The target is TsaB, the tRNA (adenosine(37)-N6)-threonylcarbamoyltransferase complex dimerization subunit type 1.

Target sequence: MSILAIDTVGIGSSIAIVDYDGNCFVERNSASNSHAESFFKTLNTLFNKYNYNYDKIDHLAVVVGPGSFTGIRVGISAAQGINLATNKPLYGVSALEVQAYAISLLCANSKKNIRAIIKNAQGFYTQLFDFNLLPLSGPTAACDPGHATSSTHMDCNLNASHAGLLVHYRLKNKQKLNEVEALYLNEPQYMKLL

Starting nanobody, numbered sequentially along the chain: QVQLQESGGGLVQPGGSLRLSCAASGSTSSIASMGWYRQVPGKERELVATIDIFGEPPFADSARGRFTISRGNAKNTVYLQMNNLKPEDTAVYYCWSTRLYTPPKETWGQGTQVTVSS

A model of the two together, with the target as the first chain:
């Protein structure tokens, strides 16, 4: 059970492979653009560096947002293209649930809720989870990130491996995996019609 | 079945330094994070620092930049460098680790006493 994970929604992008044992192999794209050519160059580098190919990949994962509009589209389009070409199952994860999962790995279980907070240009994206990663709220955009008096938040340096690890975790525990659906928050009015 | 062994605690004067180390043994390939908590008697444990399997960049819930966590070459050892120690840093320091699978299995060390005394 190896997972190819794609995260193009933040500043900088990355691609990761998570193997059966949870080992992570990550390649970051340091280029400032997020287009398909740069993505596939990064993927080829990752495959060559760690001797991988699509036959060794069992599942696909993509971060669907919230994040930059262009980043969301590049990531989802690339993942869907690979899904069509390889027939490998493709799952979507939100950047907020990926952050909540990463926080759960970095902190002792305190039985406190976890608040995911992602800064954007207009404020924050946020979502509340319990300590078992069950969403207690929907994803929202807010001017105030929320206070952590009853919940835990930690800044994390996230990359595609965290998305892959979350999917790996859900597969191992037979938890629900979501289909790909773009998550746009704080979008321009015309974007809400899409 | 991860076991954690701490060392490096002790008595130190204010302004001094200590380096705590924690070695993990057993089923270490599934470790997701390692780190340090501290506890003053009568209070809850508080996070001091953690580092994930990538080692980058480590989080320290800072003694305002005085503490640094690092991982050894073998990935099974973490260090807490504590500089400019103050009396309020006096506590039992616990090594801690978590694993990838559900529920995240936490493992705690037995703790090492750090005492900062003028």
């Amino acid at each position: 059970m190896s997972i190819l994970a794609i995260d193009t929604v933040g500043i900088g992008s990355s691609i990761a492979i998570v193997d059966y044992d949870g080992n992570c192999f990550v390649e970051r794209n340091s280029a400032s653009n997020s287009h398909a050519e740069s993505f596939f160059k990064t993927l080829n580098t990752l495959f060559n560096k760690y001797n991988y190919n699509y036959d060794k990949i069992d599942h696909l994962a993509v971060v669907v947002g919230p994040g930059s509009f262009t980043g969301i589209r590049v990531g989802i389009s690339a993942a869907q293209g690979i899904n069509l070409a390889t027939n490998k199952p493709l799952y979507g994860v939100s950047a907020l649930e990926v952050q909540a999962y990463a926080i759960s790995l970095l902190c002792a279980n305190s039985k406190k809720n976890i608040r995911a907070i992602i800064k954007n240009a207009q404020g924050f994206y946020t979502q509340l989870f319990d300590f078992n990663l069950l969403p207690l709220s929907g994803p929202t955009a807010a001017c105030d990130p929320g206070h952590a008096t009853s919940s835990t938040h930690m800044d994390c340096n996230l990359n595609a491996s965290h998305a892959g690890l979350l999917v790996h975790y859900r597969l191992k525990n037979k938890q629900k995996l979501n289909e790909v659906e773009a998550l746009y928050l704080n979008e321009p009015q015309y974007m809400k019609l899409l | 079945q991860v076991q954690l062994q701490e060392s490096g605690g002790g008595l130190v004067q204010p302004g001094g330094s200590l380096r705590l180390s924690c070695a993990a043994s057993g089923s270490t390939s599934s470790i997701a994070s390692m780190g340090w908590y501290r506890q003053v008697p009568g209070k809850e444990r508080e996070l001091v620092a953690t580092i994930d399997i990538f080692g980058e960049p480590p989080f320290a819930d800072s003694a305002r930049g005085r503490f640094t966590i690092s991982r050894g070459n073998a990935k099974n050892t973490v260090y807490l460098q504590m500089n400019n120690l103050k009396p309020e840093d006096t506590a039992v320091y616990y090594c801690w680790s978590t694993r990838l699978y559900t529920p995240p299995k936490e493992t705690w060390g037995q703790g090492t006493q750090v005492t900062v005394s003028s």

The structures and binding effects described here, however plausible, are computed predictions and not measurements.

## Variant 1: CDR2 and CDR3 together

My guess from the modelling is that F54->A and P58->N in CDR2, with T98->N in CDR3, strengthen binding. The starting nanobody has no reliable predicted placement on the target, whereas this variant settles onto a defined site. Binder A54 rests against target C24 in a strand, and binder N58 against target M154 in a loop. Binder N98 hydrogen bonds to the backbone of target S104 and L105.

An asparagine amide can donate hydrogen bonds to backbone carbonyls, which may suit this stretch of target helix. The substitutions arrive together, so none can take the credit alone. All three are carried forward as the best design so far.

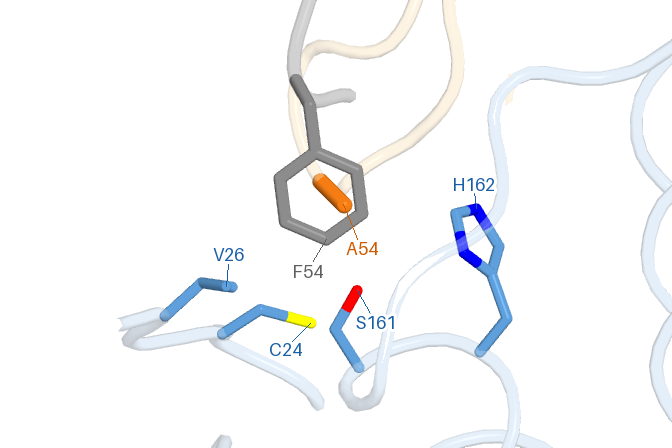
F54->A near target C24, V26, S161 and H162, with the old side chain gray, the new one orange and target residues blue. Dashes in these pictures mark polar contacts in a single prediction; the text follows the consensus of the predictions, so the two can differ.

## Variant 2: positions 50, 52 and 98

Next come T50->Y and D52->E in CDR2 with N98->I in CDR3, and the result is predicted to be a much looser binder than the best design so far. Binder T50 lies against target L106 and hydrogen bonds to its backbone. Binder D52 also touches L106 and hydrogen bonds to target H162, while binder N98 holds the neighboring target backbone.

After the changes, the model finds no dependable binding mode. Tyrosine adds bulk, glutamate moves the carboxylate outward, and isoleucine has no polar group, so any of them could be responsible. None is kept.

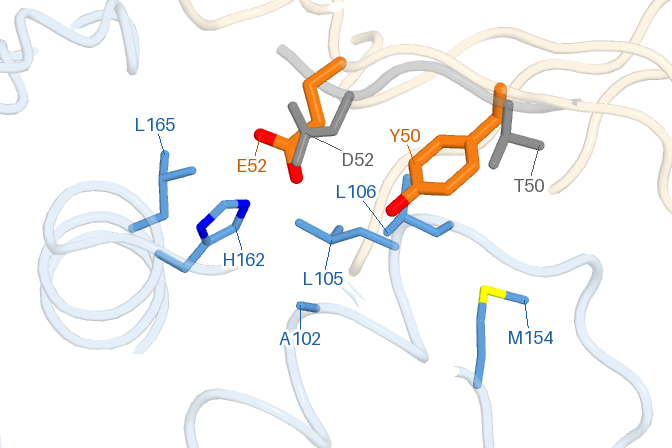
T50->Y and D52->E, laid onto the earlier design's pose, near target L105, L106 and H162.

## Variant 3: position 98

For N98->D alone, the predicted binding outlook is strongly negative. The binder's asparagine bonds to the backbone of target S104 and L105, but with aspartate the complex has no convincing arrangement.

The two side chains are almost the same shape, which points to chemistry as the cause. Aspartate lacks the amide's hydrogen bond donor and would probably face carbonyl oxygens with a negative charge. N98 stays.

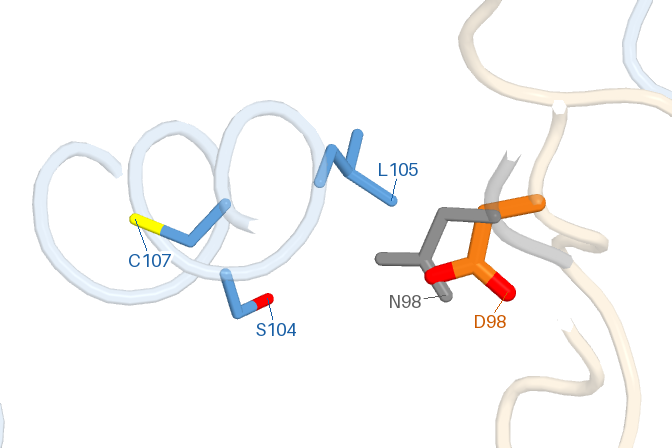
N98->D beside target S104, L105 and C107.

## Variant 4: position 104

With P104->A in CDR3, predicted binding is much stronger than for the best design so far. The binder's proline only grazes target S104, and the alanine only grazes target N109. Elsewhere, binder Y101 gains a hydrogen bond to target H168, binder T102 loses its hydrogen bond and packing with target Y169, and binder E106 stops packing against target N109.

These contacts do not account for so large a gain. Removing the proline's backbone constraint may let CDR3 sit more comfortably. A104 is carried forward.

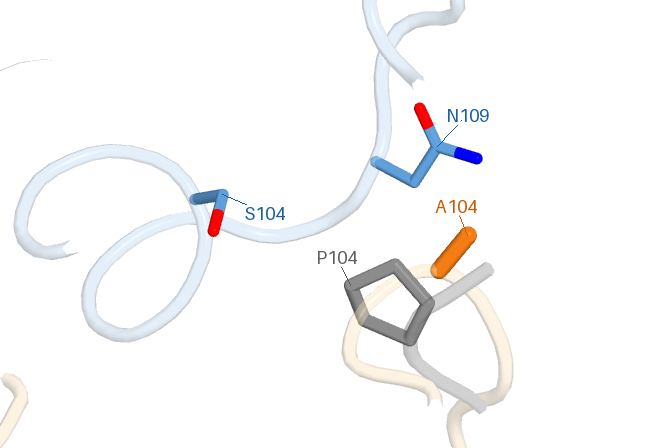
P104->A near target S104 and N109.

## Variant 5: position 53

I expect I53->V in CDR2 to leave binding about unchanged. The binder's isoleucine touches target G22 and L165, and valine, one carbon smaller, keeps only L165.

The contact with G22 therefore seems dispensable when a compact, branched hydrophobic side chain still meets the leucine. With no predicted advantage for valine, I53 remains.

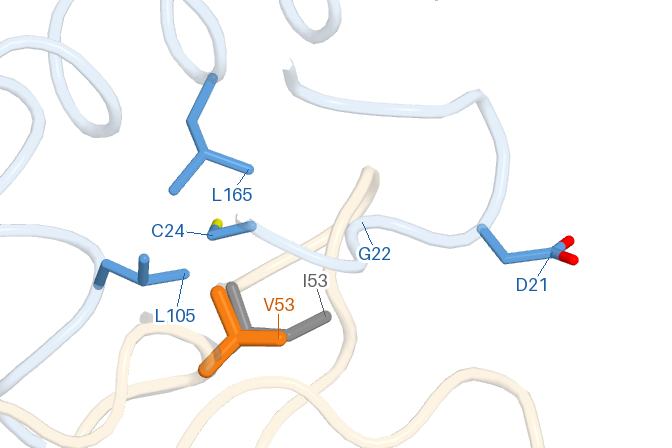
I53->V near target G22, C24 and L165.

## Variant 6: position 50

The substitution under review is T50->E, which gives a far looser binder in the prediction. Binder T50 both nestles against target L106 and hydrogen bonds to its backbone. With glutamate, the nanobody can no longer be placed with confidence.

Threonine offers a hydroxyl and a methyl group at short reach. The longer glutamate, like the tyrosine tried earlier, probably cannot reproduce that close fit, and it also brings charge next to a leucine. T50 is retained.

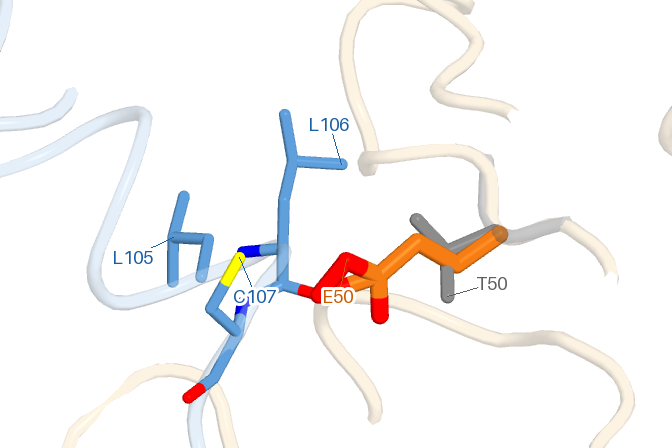
T50->E beside target L105, L106 and C107.

## Variant 7: positions 29, 33 and 52

Predicted binding outlook for S29->H and S33->Y in CDR1, with D52->E in CDR2: strongly negative. Binder S29 has no lasting contact with the target, but binder S33 hydrogen bonds to the backbone of target L105, and binder D52 engages target L106 and H162. The variant has no well-defined docking position.

Crowding around the target's two leucines is a plausible cause. D52->E has now appeared in two unfavorable combinations, though its own effect is not isolated. The set is dropped.

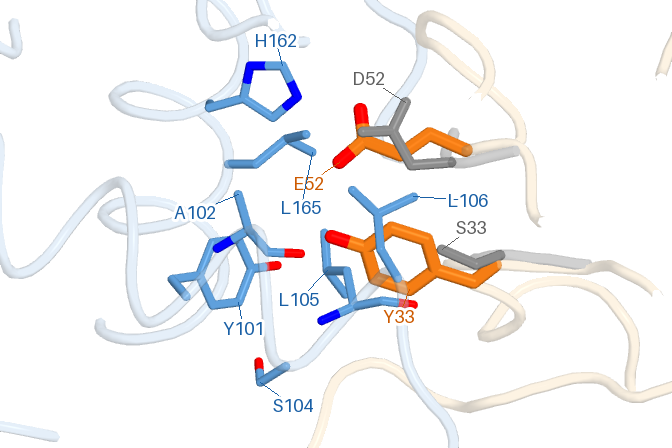
S33->Y and D52->E, laid onto the earlier design's pose, near target L105, L106 and H162.

## Variant 8: positions 58, 96 and 101

With N58->Y in CDR2 and W96->Y and Y101->I in CDR3, modelled binding is far weaker than for the best design so far. Binder Y58 keeps target M154 and reaches D155 and C156, but gives up L106. Binder W96 spans target L106, C107 and A108, whereas the smaller tyrosine covers only A108.

Binder Y101 lies along target H168, Y169 and K172, hydrogen bonding to H168 and, through its backbone, to N173. Isoleucine makes no persistent contact there. Binder N98 gains a bond to the target C107 backbone, but binder T50 loses its bond to L106. The weakened hold on L106 may matter, although the three effects cannot be separated. None is adopted.

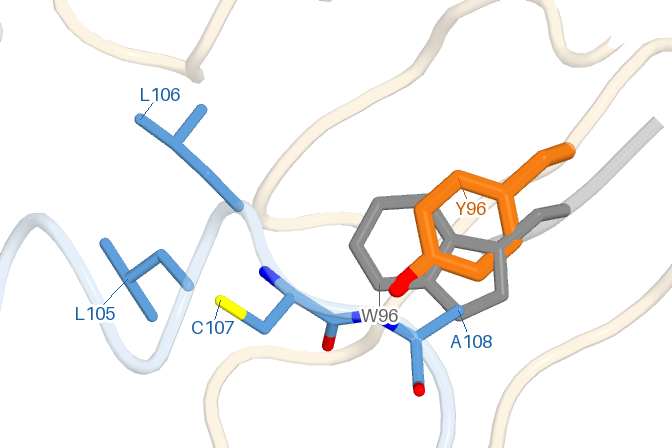
W96->Y next to target L106, C107 and A108.

## Variant 9: position 53

My reading of the prediction is that I53->Y weakens binding greatly. Where the binder's isoleucine fits against target G22 and L165, tyrosine merely brushes C24 and L165. Its CDR2 neighbors suffer too: binder D52 loses its hydrogen bond to target H162, binder E56 leaves that histidine, and binder A54 leaves target C24.

New CDR3 contacts with target Y101 and S104 evidently do not compensate. Since valine is tolerated, the likely problem is a ring too large for the space, displacing CDR2. I53 stays.

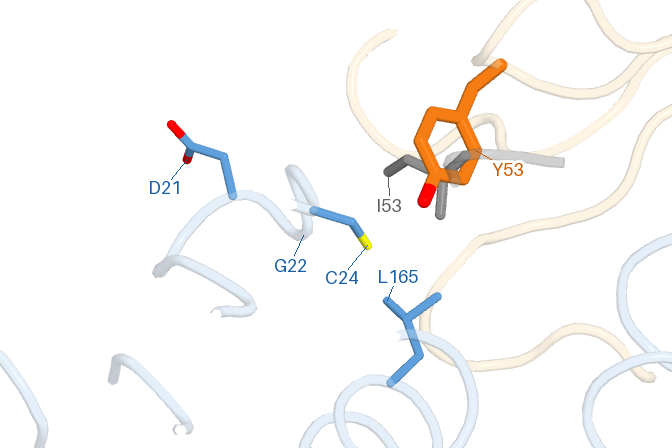
I53->Y near target G22, C24 and L165.

## Variant 10: position 101

Here the binder carries Y101->R, and it is predicted to bind much more loosely than the best design so far. The tyrosine's packing and its hydrogen bonds to target H168 and N173 give way to glancing contacts with Y169, K172 and N173. Binder E106 gains packing on target N109, but binder T50 again loses its bond to the target L106 backbone.

Arginine brings positive charge close to target K172, so repulsion is a reasonable explanation. The substitution is not kept.

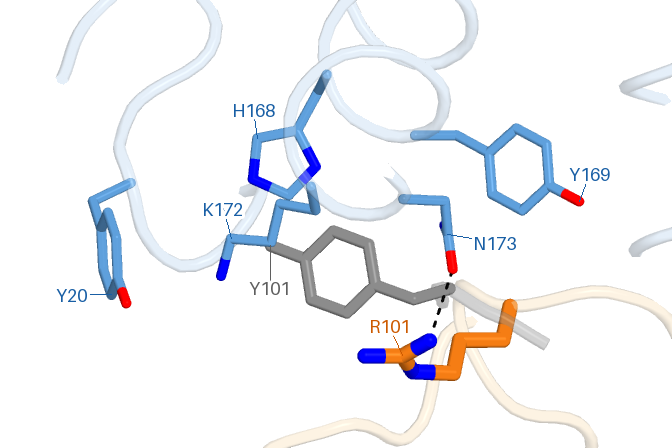
Binder Y101->R near target H168, Y169, K172 and N173.

## Variant 11: all three CDRs

For S33->V, I51->L and Y101->L, the computed binding outlook is strongly negative. In the best design so far, binder S33 bonds to the target L105 backbone, binder I51 just brushes target L106, and binder Y101 lies against the helix bearing target H168 and K172. The variant yields no trustworthy complex.

Valine adds a branch close to the target backbone, and leucine at 101 removes a polar group from polar surroundings. Either could contribute, as could the change at 51. All are discarded.

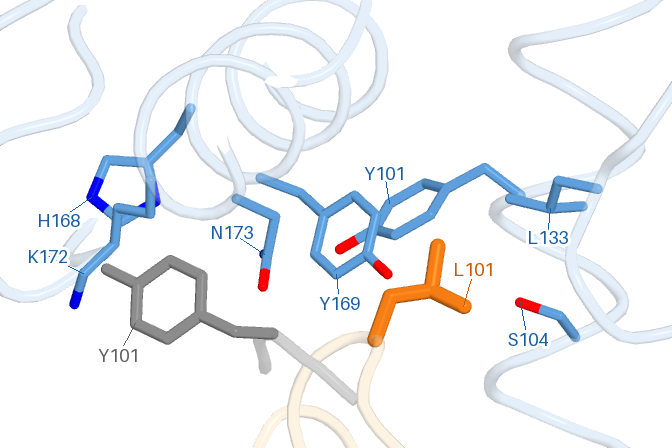
Binder Y101->L near target H168, Y169, K172 and N173.

## Variant 12: position 33

With S33->M alone, predicted binding is much weaker. The binder's serine sits close enough to hydrogen bond to the backbone of target L105, and with methionine the model cannot settle on a placement.

Methionine might seem a natural partner for target L105 and L106, but there is probably too little room for it. The earlier combinations containing tyrosine or valine are consistent with that reading. S33 remains.

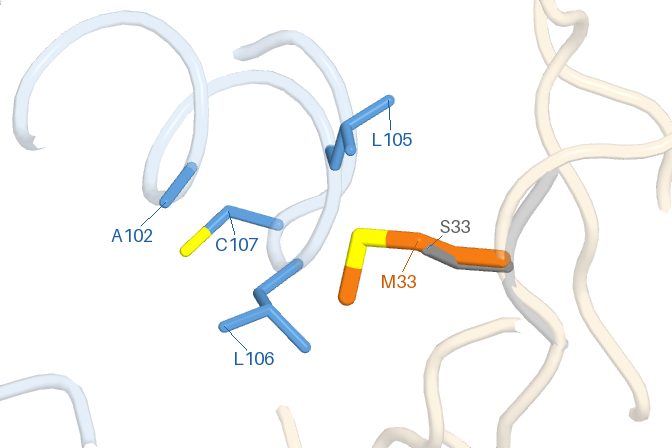
S33->M, laid onto the earlier design's pose, near target A102, L105, L106 and C107.

## Variant 13: positions 33, 53 and 101

I expect S33->P, I53->L and Y101->F together to weaken binding considerably. Binder P33 trades the serine's hydrogen bond for packing against target L105 and L106. Binder L53 loses target L165 and only skims G22 and N23. Binder F101 touches target D21, H168 and K172 and keeps the backbone bond to N173, but cannot hydrogen bond to H168.

Binder L100 gains contacts with target G22, Y101 and L165. In CDR2, however, binder T50 loses its bond to target L106, D52 its packing on L106, and E56 its contact with target H162. That loosening may explain the result, without identifying which substitution causes it. None is carried forward.

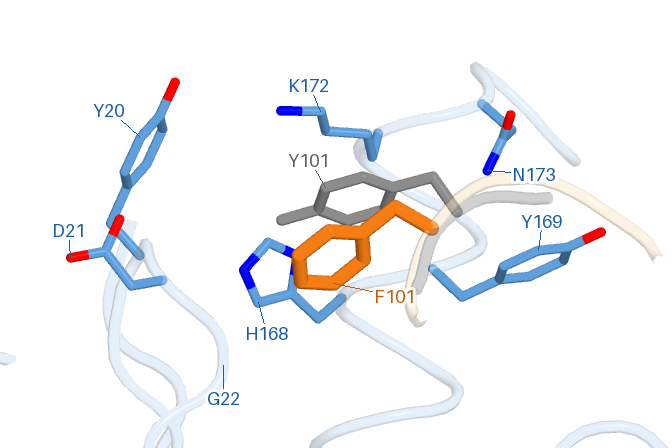
Binder Y101->F near target D21, H168, K172 and N173.

## Variant 14: positions 32, 100 and 106

This variant combines A32->D in CDR1 with L100->W and E106->K in CDR3, and is modelled as a far looser binder. Beforehand, binder A32 lightly touches target L105, and binder L100 skims several target residues, including G22, L165 and H168. Binder E106 rests on target A108 and hydrogen bonds to the N109 backbone.

No reliable pose survives. Charge beside a leucine, a bulky ring in a confined spot and a charge reversal are all possible causes. The best design so far is unchanged.

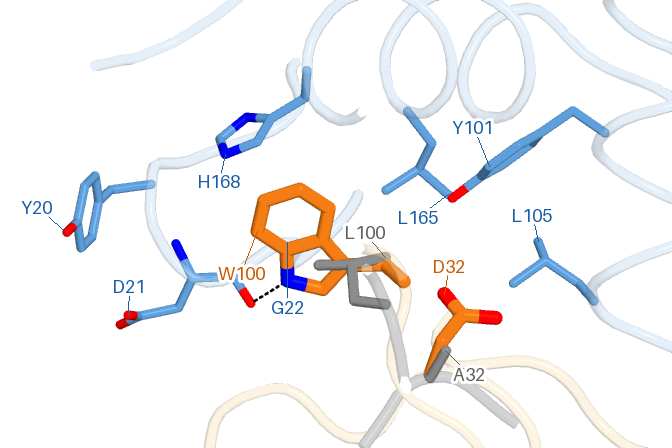
L100->W and A32->D near target G22, Y101, L105, L165 and H168.

## Variant 15: position 98

Predicted binding outlook for N98->V: strongly negative. The nanobody still docks, but the asparagine's hydrogen bond to the target L105 backbone becomes simple packing against L105. Binder P103 also gains contact with target S104.

Aspartate, valine and, in combination, isoleucine all lack a side-chain donor, and all fare poorly. The target backbone here appears to need a hydrogen bonding partner that packing cannot replace. N98 is kept.

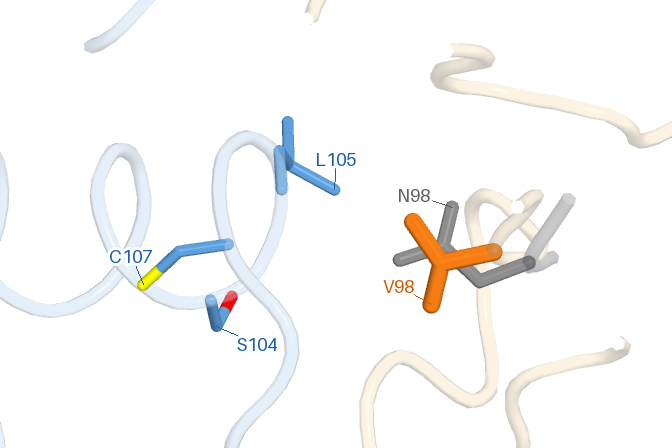
N98->V beside target S104, L105 and C107.

## Variant 16: position 101

With Y101->D in the binder, predicted binding is stronger than for the best design so far. Aspartate gives up the tyrosine's contacts with target H168 and Y169, but still lies against K172 and keeps the backbone hydrogen bond to N173. Binder L100 now packs against target H168.

The ring is apparently unnecessary. The contrast with arginine suggests that negative charge suits the neighborhood of target K172, although no salt bridge is seen. D101 is carried forward.

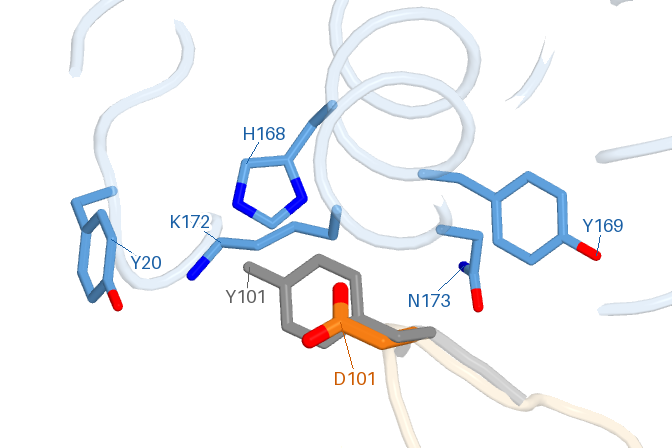
Binder Y101->D near target H168, K172 and N173.

## Variant 17: positions 32, 33 and 57

My guess from the model is that A32->G and S33->A in CDR1, with P57->E in CDR2, strengthen binding. Binder residue 32 goes from packing against target L105 to grazing it, while binder A33 packs on L105 in place of the serine's hydrogen bond. Neither proline nor glutamate at 57 makes steady contact.

Binder D52 gains target L105, A54 gains H162 and E56 gains L106, while binder E106 leaves target A108. Smaller CDR1 side chains may let CDR2 sit closer, though freeing the backbone at 57 could also help. Credit belongs to the set, and all three are kept.

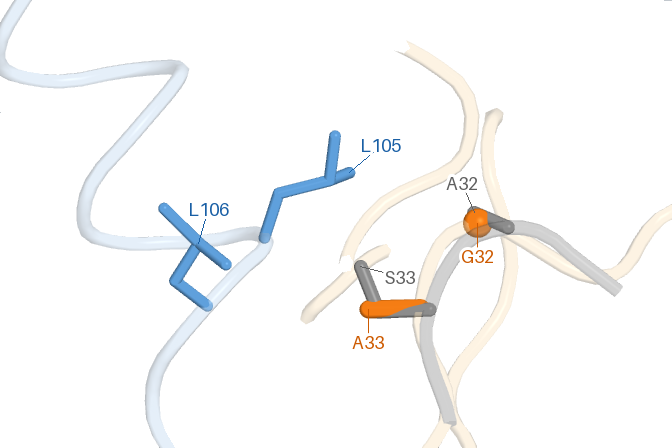
S33->A and A32->G beside target L105 and L106.

## Variant 18: position 32

The substitution evaluated is G32->Y, and it is predicted to give a much looser binder than the best design so far. Glycine hardly meets target L105, whereas tyrosine packs against L105 and L165 and hydrogen bonds to H168. Binder E56 also gains a salt bridge with target R28 and a hydrogen bond to N159.

However, binder T50 loses its bond to the target L106 backbone, binder D52 leaves target L105, and binder A54 leaves target H162. The ring seems to win its contacts by pushing CDR2 out of position. G32 stays.

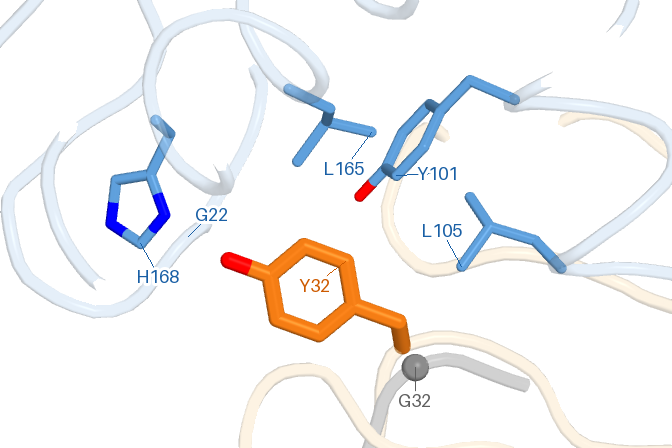
G32->Y near target L105, L165 and H168.

## What the target wants from a binder

The best design overall is variant 17, which has a confidently modelled interface and is predicted to bind far better than the start. It carries A32->G, S33->A, F54->A, P57->E, P58->N, T98->N, Y101->D and P104->A.

Final sequence: QVQLQESGGGLVQPGGSLRLSCAASGSTSSIGAMGWYRQVPGKERELVATIDIAGEENFADSARGRFTISRGNAKNTVYLQMNNLKPEDTAVYYCWSNRLDTPAKETWGQGTQVTVSS

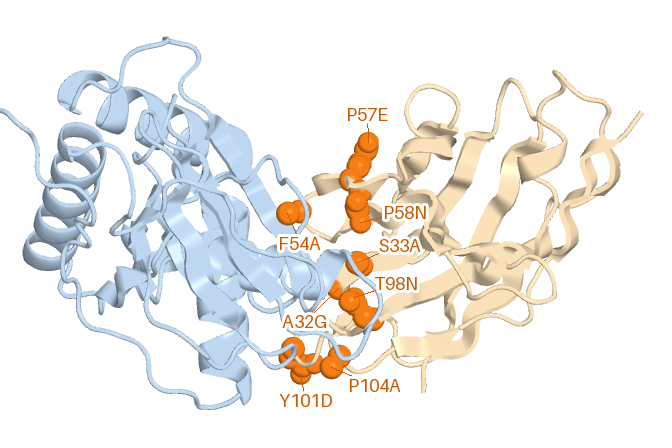
The whole final complex, with the target pale blue, the binder pale orange and side chains that differ from the start as orange spheres.

The predictions favor a close fit around target S104 to A108, with short polar side chains meeting its backbone. Binder N98 supplies an amide to S104 and L105, and binder T50 a hydroxyl to L106. Binder D52 links the two leucines to target H162. Binder W96 covers target C107 and A108, and framework Y37 and W108 also meet A108. The support is clearest for N98 and T50, since D52 and W96 are changed only in combinations and the framework residues not at all.

Around this center, the models favor small residues at binder 32 and 33, and isoleucine or valine at 53 against target L165. Binder A54, E56 and N58 extend the contact to target H162, N157 and M154, respectively. In CDR3, L100 lies against target L165 and H168, aspartate is preferred at 101 beside target K172, and alanine beats proline at 104.

The predictions argue against bulk at binder 32, 33 and 53, a long or charged replacement for T50, loss of the donor at 98, and positive charge at 101. New contacts are a poor trade when they displace CDR2 from target L106 and H162.